# Mutating a helical minibinder against flagellar protein FlbD

The binder covered a stretch of FlbD, a flagellar protein from Microbacteriaceae, that ran from the N terminus and nearby loops, across a short helical turn, and along one face of a long helix. The binder itself had 90 residues and presented two helices to this surface.

Target sequence (possibly one domain of the protein): MISVTRLNGQRFAVNQDLIEQVREIPDTTLVLVDGTTYNITETYDQVSDLIDLAHARVLAAAYNLRAGTAEVIHTETTVAPGAPIRKGGLL

Starting binder: HHEHEEEEEDEPAVRIAAIIAIINELIDEISDMISTLIKLMREAAKTDDEDDARRIRRKIRRIMRKIIKKIPLLILLIRLLIAAAAAASQ

Modelled complex:
Amino acid sequence: MISVTRLNGQRFAVNQDLIEQVREIPDTTLVLVDGTTYNITETYDQVSDLIDLAHARVLAAAYNLRAGTAEVIHTETTVAPGAPIRKGGLL
Amino acid sequence: HHEHEEEEEDEPAVRIAAIIAIINELIDEISDMISTLIKLMREAAKTDDEDDARRIRRKIRRIMRKIIKKIPLLILLIRLLIAAAAAASQ
């Protein structure tokens, strides 16, 4: 759910995964998959950021739980990621 | 000027409560998407226009794919929460 603001200043929640279209004419209009529309005060870019943050919250929650038990990651041993065998190039 | 002093403590109880809130919100989102699917399925069954019916069925498939992607995330969050709660009680 993302929290947005009606033109009259009332805040409400909308399911970001049901938003089909975000239009600016000239106010931002959310068009939902069922044809419902909302005119809001947030800009297109603000809505885009809200949607991205809504999707990222799940991943951030997972990281927070793992961070309680995870150590600092530094064990990445970098060897040349190329193929270990080169036959075609006469090696 | 800004003062970004946030005494955010690493309290396990606060972190766990925030994740429960995210799980509950995800459940609410999935429930809302299912209600919308049922509405669209009824609309597709009522329409006589084949182009409109095809368009509605395309919307149904897109929402179904989004639900399918959310379910593994929900399961992962529930498993991580159960593990964290068990560790906190030890």
């Amino acid at each position: 759910m993302i929290s947005v603001t009606r033109l009259n200043g009332q805040r409400f929640a909308v399911n970001q995964d049901l938003i089909e279209q975000v239009r600016e004419i000239p106010d931002t209009t959310l068009v939902l998959v069922d044809g419902t529309t909302y005119n809001i005060t947030e800009t297109y870019d603000q809505v885009s950021d809200l949607i991205d943050l809504a999707h990222a919250r799940v991943l951030a929650a997972a990281y927070n739980l793992r961070a309680g038990t995870a150590e600092v990651i530094h064990t990445e041993t970098t060897v040349a990621p190329g193929a270990p065998i080169r036959k075609g190039g006469l090696l | 000027h800004h003062e970004h002093e946030e005494e955010e403590e690493d309290e396990p109880a606060v972190r766990i409560a925030a994740i429960i809130a995210i799980i509950n919100e995800l459940i609410d989102e999935i429930s809302d998407m299912i209600s919308t699917l049922i509405k669209l399925m009824r609309e597709a069954a009522k329409t006589d226009d084949e182009d409109d019916a095809r368009r509605i069925r395309r919307k149904i498939r897109r929402i179904m794919r989004k639900i399918i992607k959310k379910i593994p995330l929900l399961i992962l969050l529930i498993r991580l929460l159960i593990a964290a709660a068990a560790a906190a009680s030890q």

Every structure and outcome here was computed, with no laboratory measurement behind it. Each round was compared with the parent sequence, meaning the best design up to that point.

## Round 1: position 33

Mutating methionine 33 to tryptophan was predicted to be severely damaging. In the binder's first helix, Met33 had rested against the target's Asp17 and Leu18. The variant could not be placed reliably, perhaps because a rigid indole ring did not fit where a flexible chain had.

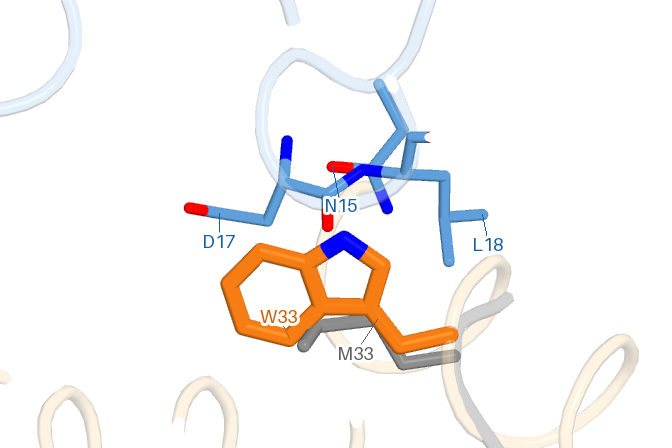
Methionine 33 (gray) to tryptophan (orange), overlaid on the parent pose with target Asn15, Asp17 and Leu18 (blue). Each close-up shows one of several predicted models, with close polar atoms joined by dashes; the text follows the consensus of the predictions, so the two can differ.

## Round 2: position 15

Changing arginine 15 to isoleucine scored far below the parent sequence. This first-helix arginine had only grazed the target's Asn64, Leu65 and Gly68, and the variant's binding mode was uncertain. Such light contacts did not explain so large a drop.

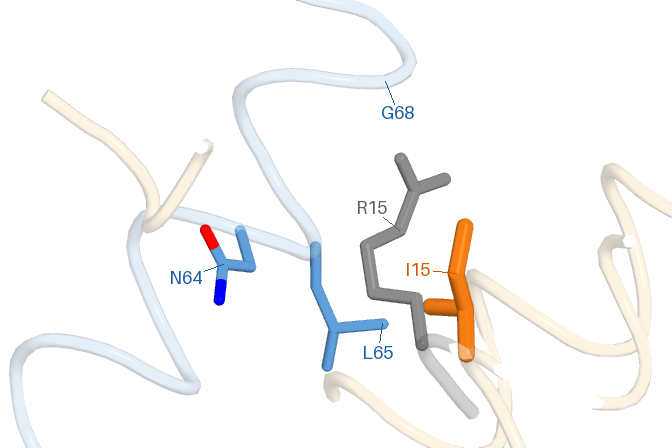
Arginine 15 to isoleucine, overlaid on the parent pose near target Asn64, Leu65 and Gly68.

## Round 3: position 70

The mutation of lysine 70 to glutamate was expected to reduce affinity sharply. From the binder's second helix, Lys70 had lain against the target's Asp17 and formed a salt bridge with it. Reversing the charge probably turned attraction into repulsion, and no dependable complex emerged.

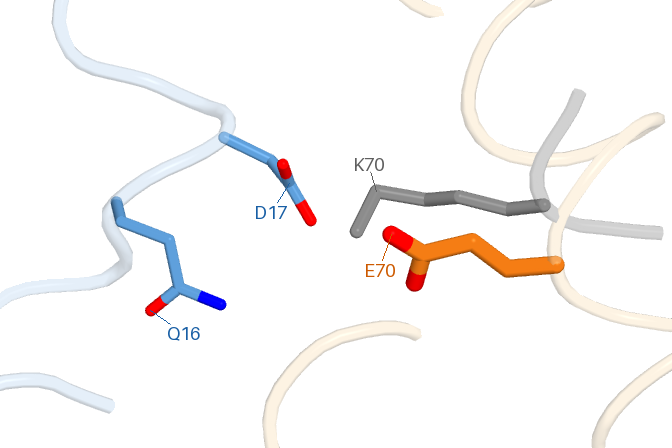
Lysine 70 to glutamate, with target Gln16 and Asp17.

## Round 4: position 29

Mutating glutamate 29 to proline was predicted to be damaging. The binder's Glu29, in the first helix, had hydrogen bonded to the target's Met1 backbone and Gln16, and through its own backbone to Asn15. The variant's position was unresolved. Proline cannot make those side-chain bonds and may also have distorted the helix.

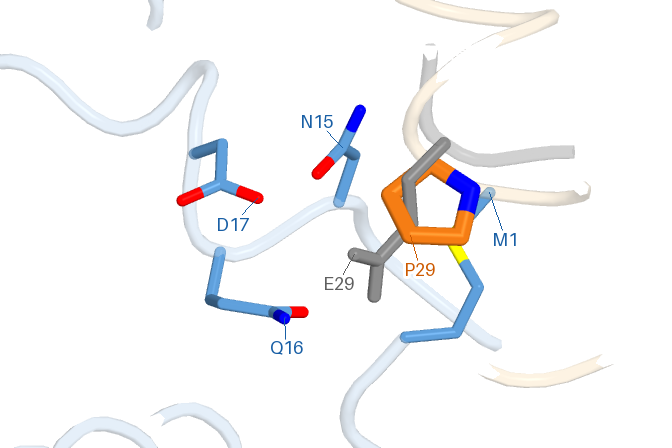
Glutamate 29 to proline, with target Met1, Asn15, Gln16 and Asp17.

## Round 5: position 70

With lysine 70 changed to tyrosine, the design scored far below the parent sequence. It again lacked a trustworthy binding mode. Since a neutral replacement fared as badly as an acidic one, losing the positive charge beside the target's Asp17 was the likely common cause.

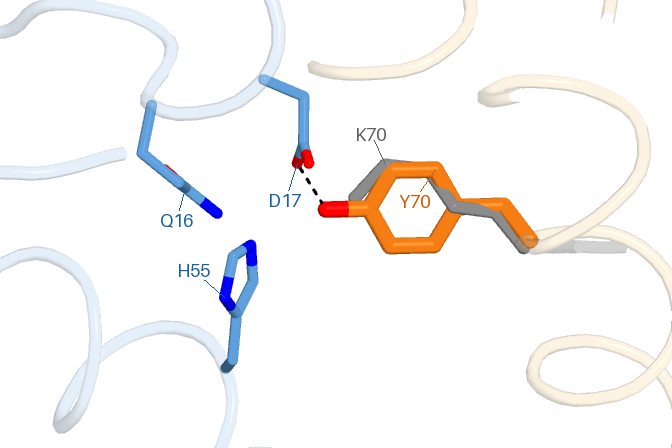
Lysine 70 to tyrosine, with target Gln16, Asp17 and His55.

## Round 6: position 29

Shortening glutamate 29 to aspartate was expected to reduce affinity. The charge was preserved, yet the variant could not be positioned with confidence. The binder plausibly needed glutamate's extra methylene to reach the target's Met1 backbone and Gln16.

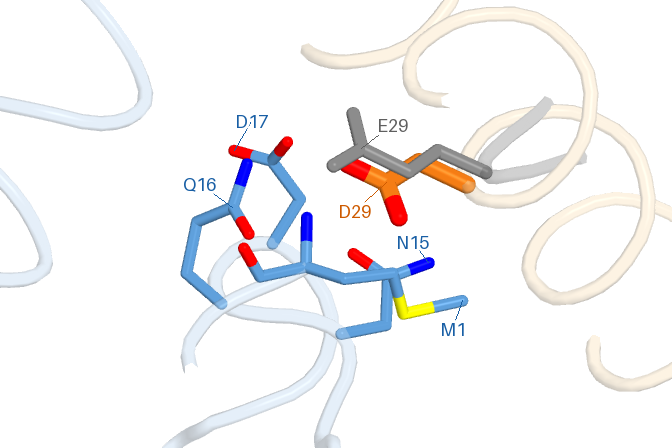
Glutamate 29 to aspartate, overlaid on the parent pose with target Met1, Asn15, Gln16 and Asp17.

## Round 7: position 59

Changing lysine 59 to tyrosine was predicted to be damaging. This second-helix lysine had formed a salt bridge with the target's Glu20 and a hydrogen bond to the backbone of its Val33. Tyrosine was unlikely to serve both partners, and the modelled complex became unreliable.

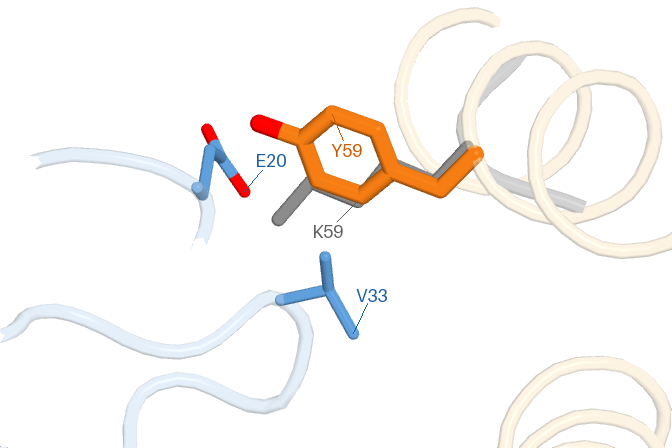
Lysine 59 to tyrosine, overlaid on the parent pose with target Glu20 and Val33.

## Round 8: position 32

Mutating aspartate 32 to glutamine was expected to enhance affinity. Both side chains, on the binder's first helix, only brushed the target's Met1, Asn15 and Leu18, so contacts did not explain the gain. Removing a negative charge near an acidic part of the target may have helped, as may glutamine's greater preference for helices. This variant became the parent sequence.

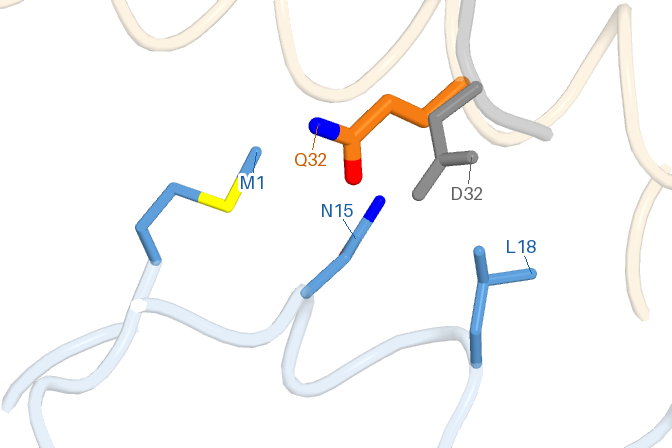
Aspartate 32 to glutamine, with target Met1, Asn15 and Leu18.

## Round 9: position 36

The change of threonine 36 to isoleucine was predicted to be tolerated, with no clear gain. The binder's Thr36, in the first helix, had leaned on the target's Leu18. Isoleucine, also beta-branched, kept that contact and reached the target's Asp34 as well, though a hydrocarbon offers a carboxylate little. The parent sequence was kept.

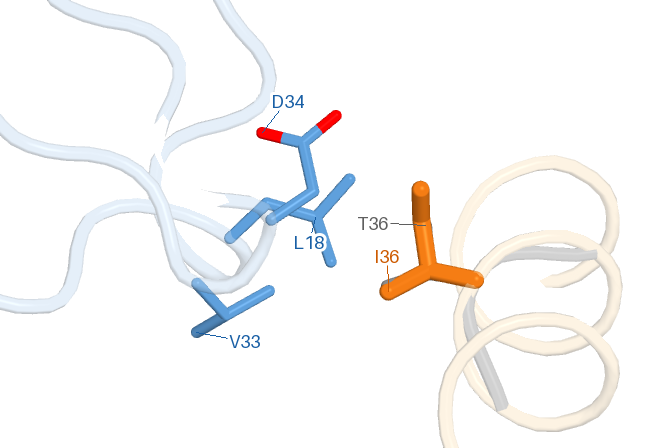
Threonine 36 to isoleucine on the variant's pose, with target Leu18, Val33 and Asp34.

## Round 10: position 12

Changing proline 12 to isoleucine scored about level with the parent sequence. Neither residue, early in the binder's first helix, made lasting contact with the target, which fitted the neutral result. The mutation was dropped.

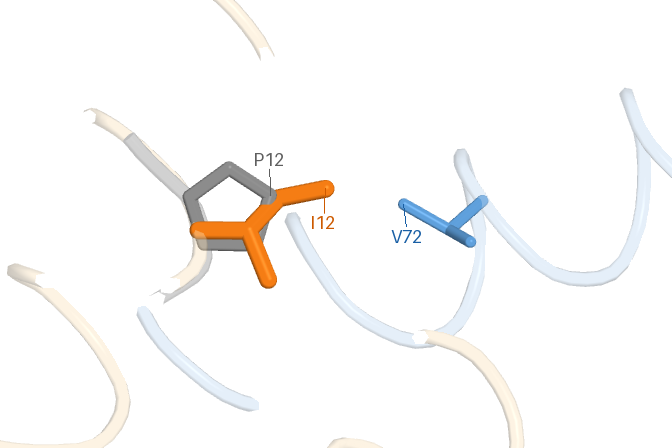
Proline 12 to isoleucine on the variant's pose, near target Val72.

## Round 11: position 28

Lengthening aspartate 28 to glutamate was expected to leave affinity essentially unchanged. Both residues sat at the fringe of the binder's first helix, just skimming the target's Met1 with the same charge. The parent sequence stayed as it was.

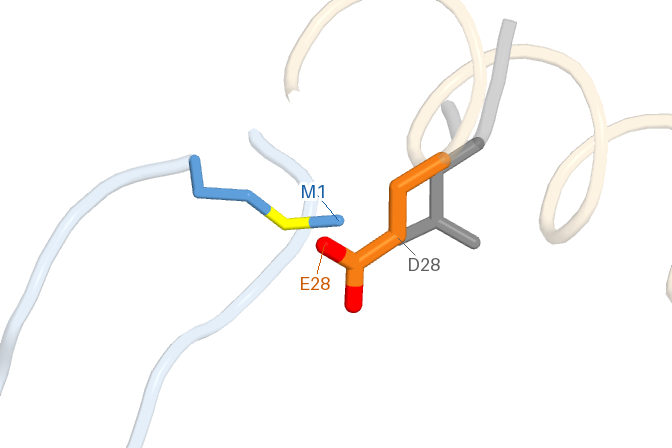
Aspartate 28 to glutamate, with target Met1.

## Round 12: positions 28, 29 and 40

Together, aspartate 28 to threonine, glutamate 29 to aspartate and leucine 40 to phenylalanine scored far below the parent sequence. In the binder's first helix, Thr28 lost touch with the target, while Phe40 settled against the target's Val33 and Asp34, where leucine had only grazed Val33. The binder's Asp29 hydrogen bonded to the target's Asn15 but let go of Met1 and Gln16.

Elsewhere, the binder's Glu25 lost the target's Met1, and its Lys59 lost the salt bridge to Glu20. Aspartate 29 had already been unfavorable alone, making it a likely contributor, though the other mutations were not isolated.

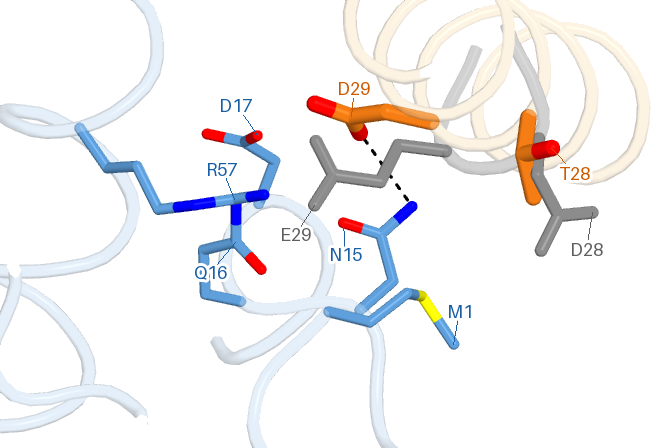
Glutamate 29 to aspartate and aspartate 28 to threonine, with target Met1, Asn15, Gln16, Asp17 and Arg57.

## Round 13: positions 12, 18 and 36

The combination of proline 12 to leucine, alanine 18 to glutamate and threonine 36 to valine was predicted to be advantageous. The binder's Leu12 and Glu18 made no persistent target contact, and its Val36 met the target's Leu18 just as threonine had, so contacts did not account for the gain. A steadier first helix or a more hydrophobic match to Leu18 were possible reasons, but no single mutation could be credited. All three entered the parent sequence.

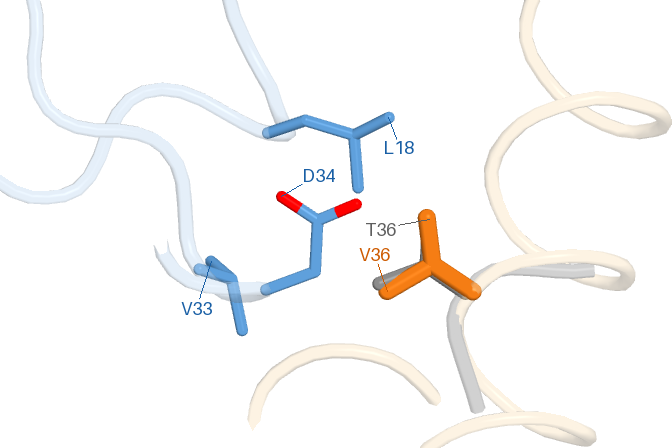
Threonine 36 to valine, with target Leu18, Val33 and Asp34.

## Round 14: positions 22, 29 and 36

Combining isoleucine 22 to tryptophan, glutamate 29 to glutamine and valine 36 to leucine was expected to reduce affinity greatly. In the binder's first helix, Trp22 spread from the target's Arg57 onto Val58, Ala61 and Leu65, and Leu36 extended beyond the target's Leu18 to Val33 and Asp34.

However, the binder's Gln29 kept only its backbone bond to the target's Asn15. Its Glu25 lost both the contact with Met1 and the salt bridge to Arg57. The added hydrophobic contact apparently could not make up for these losses, although the blame could not be assigned to one mutation.

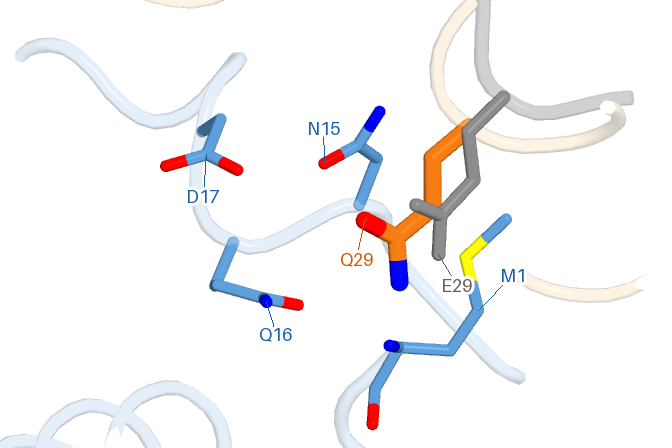
Glutamate 29 to glutamine on the variant's pose, with target Met1, Asn15, Gln16 and Asp17.

## Round 15: position 76

Mutating leucine 76 to methionine was predicted to be tolerated, without improving on the parent sequence. From the binder's second helix, methionine reached the target's Ala62, Tyr63 and Arg66, whereas leucine had made no stable contact. Meanwhile the binder's Glu25 and Lys70 lost close contact with the target's Met1 and Asp17, respectively. Gains and losses may have cancelled, and the mutation was not kept.

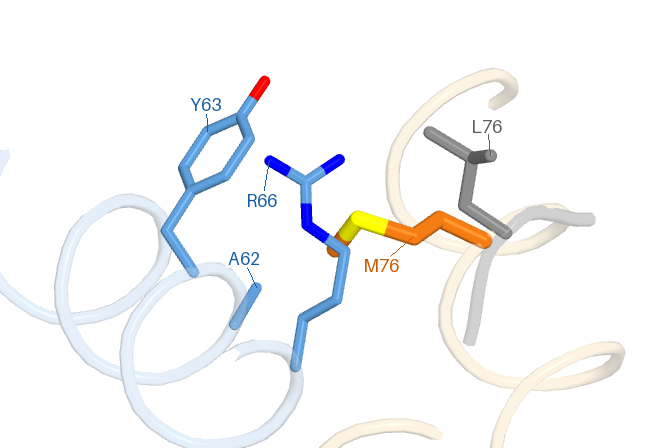
Leucine 76 to methionine on the variant's pose, with target Ala62, Tyr63 and Arg66.

## Round 16: position 15

Changing arginine 15 to histidine scored above the parent sequence. The binder's Arg15 had no consistent target contact in this background, while histidine nestled against the target's Asn64 and Leu65. The binder's Glu5 and Leu12 also gained contacts with the target's Thr75 and Thr69, respectively.

A compact polar ring may have suited this partly polar patch better than a long arginine or the purely hydrophobic isoleucine tried in an earlier background. This variant became the parent sequence.

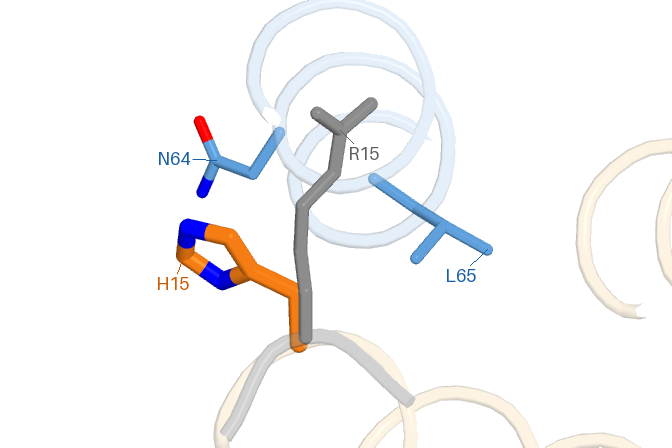
Arginine 15 to histidine on the variant's pose, with target Asn64 and Leu65.

## Round 17: position 68

Trimming isoleucine 68 to alanine was expected to have little effect on affinity. Neither residue in the binder's second helix engaged the target, and the loss of a distant contact between the binder's Gln90 and the target's Glu76 seemed to matter little. The parent sequence was retained.

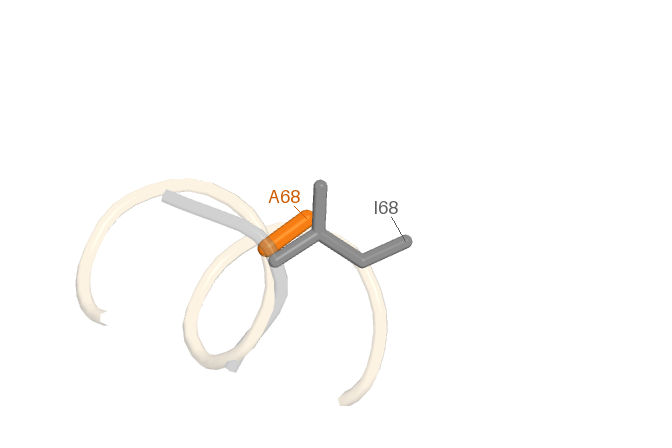
Isoleucine 68 to alanine, with no target residue close enough to draw.

## Round 18: position 36

Mutating valine 36 to glutamine was predicted to be severely damaging. Glutamine still touched the target's Leu18, but the binder's Lys39 lost its salt bridge to the target's Asp34, and contacts with Thr75 and Glu76 disappeared. Hydrogen bonds gained at the target's Met1 and Gln16 did not compensate. A long polar side chain probably fitted beside Leu18 less well than the beta-branched threonine, isoleucine or valine, and the mutation was discarded.

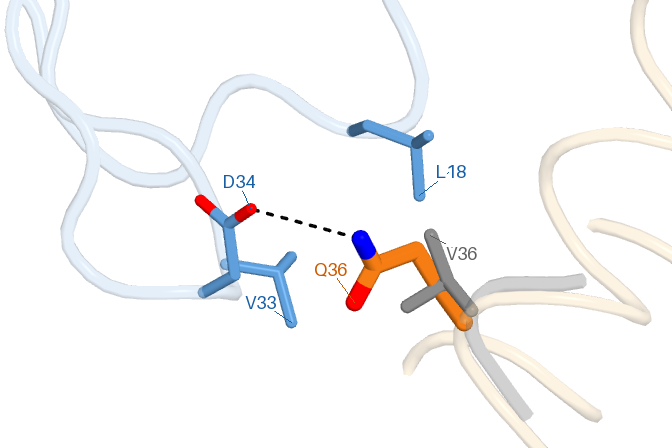
Valine 36 to glutamine, with target Leu18, Val33 and Asp34.

## The resulting design

The best design came from round 16. It carried Leu12, His15, Glu18, Gln32 and Val36, scored far above the starting binder, and had a confidently predicted interface.

Final binder: HHEHEEEEEDELAVHIAEIIAIINELIDEISQMISVLIKLMREAAKTDDEDDARRIRRKIRRIMRKIIKKIPLLILLIRLLIAAAAAASQ

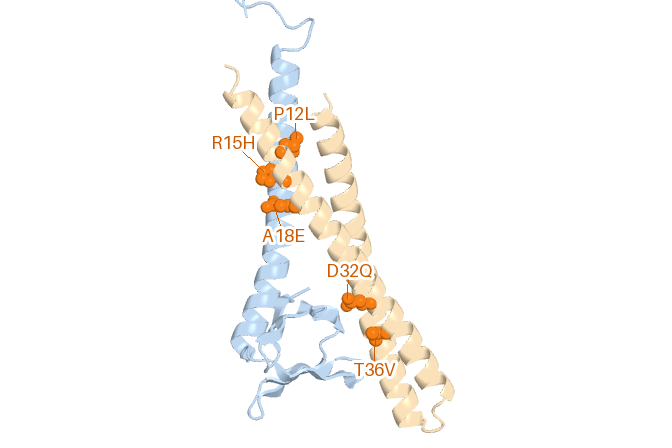
The final complex, with the target in pale blue, the binder in pale orange and the mutated side chains as orange spheres.

## What this target wants from a binder

The predictions favored positive charge opposite the target's acidic residues: binder Lys70 at Asp17, Lys59 at Glu20 and Lys39 at Asp34. They also favored keeping binder Glu29 at the target's N terminus, with Glu25 nearby pairing with Arg57. Around the target's Leu18, they preferred a flexible methionine at binder position 33, a beta-branched residue at 36 and neutral glutamine at 32.

Along the target's long helix, histidine was the favored residue at binder position 15, facing Asn64 and Leu65. The binder's Leu12, Ile19, Ile22, Leu73 and Leu80 supplied hydrophobic contact there, though their individual contributions were not established. Binder positions 28, 68 and 76 accepted the single mutations tried.

The predictions argued against replacing Lys59, Lys70 or Glu29, and against tryptophan at 33, isoleucine at 15 or glutamine at 36. Larger side chains that added contact brought no predicted benefit when the polar network around the target's N terminus and acidic residues loosened.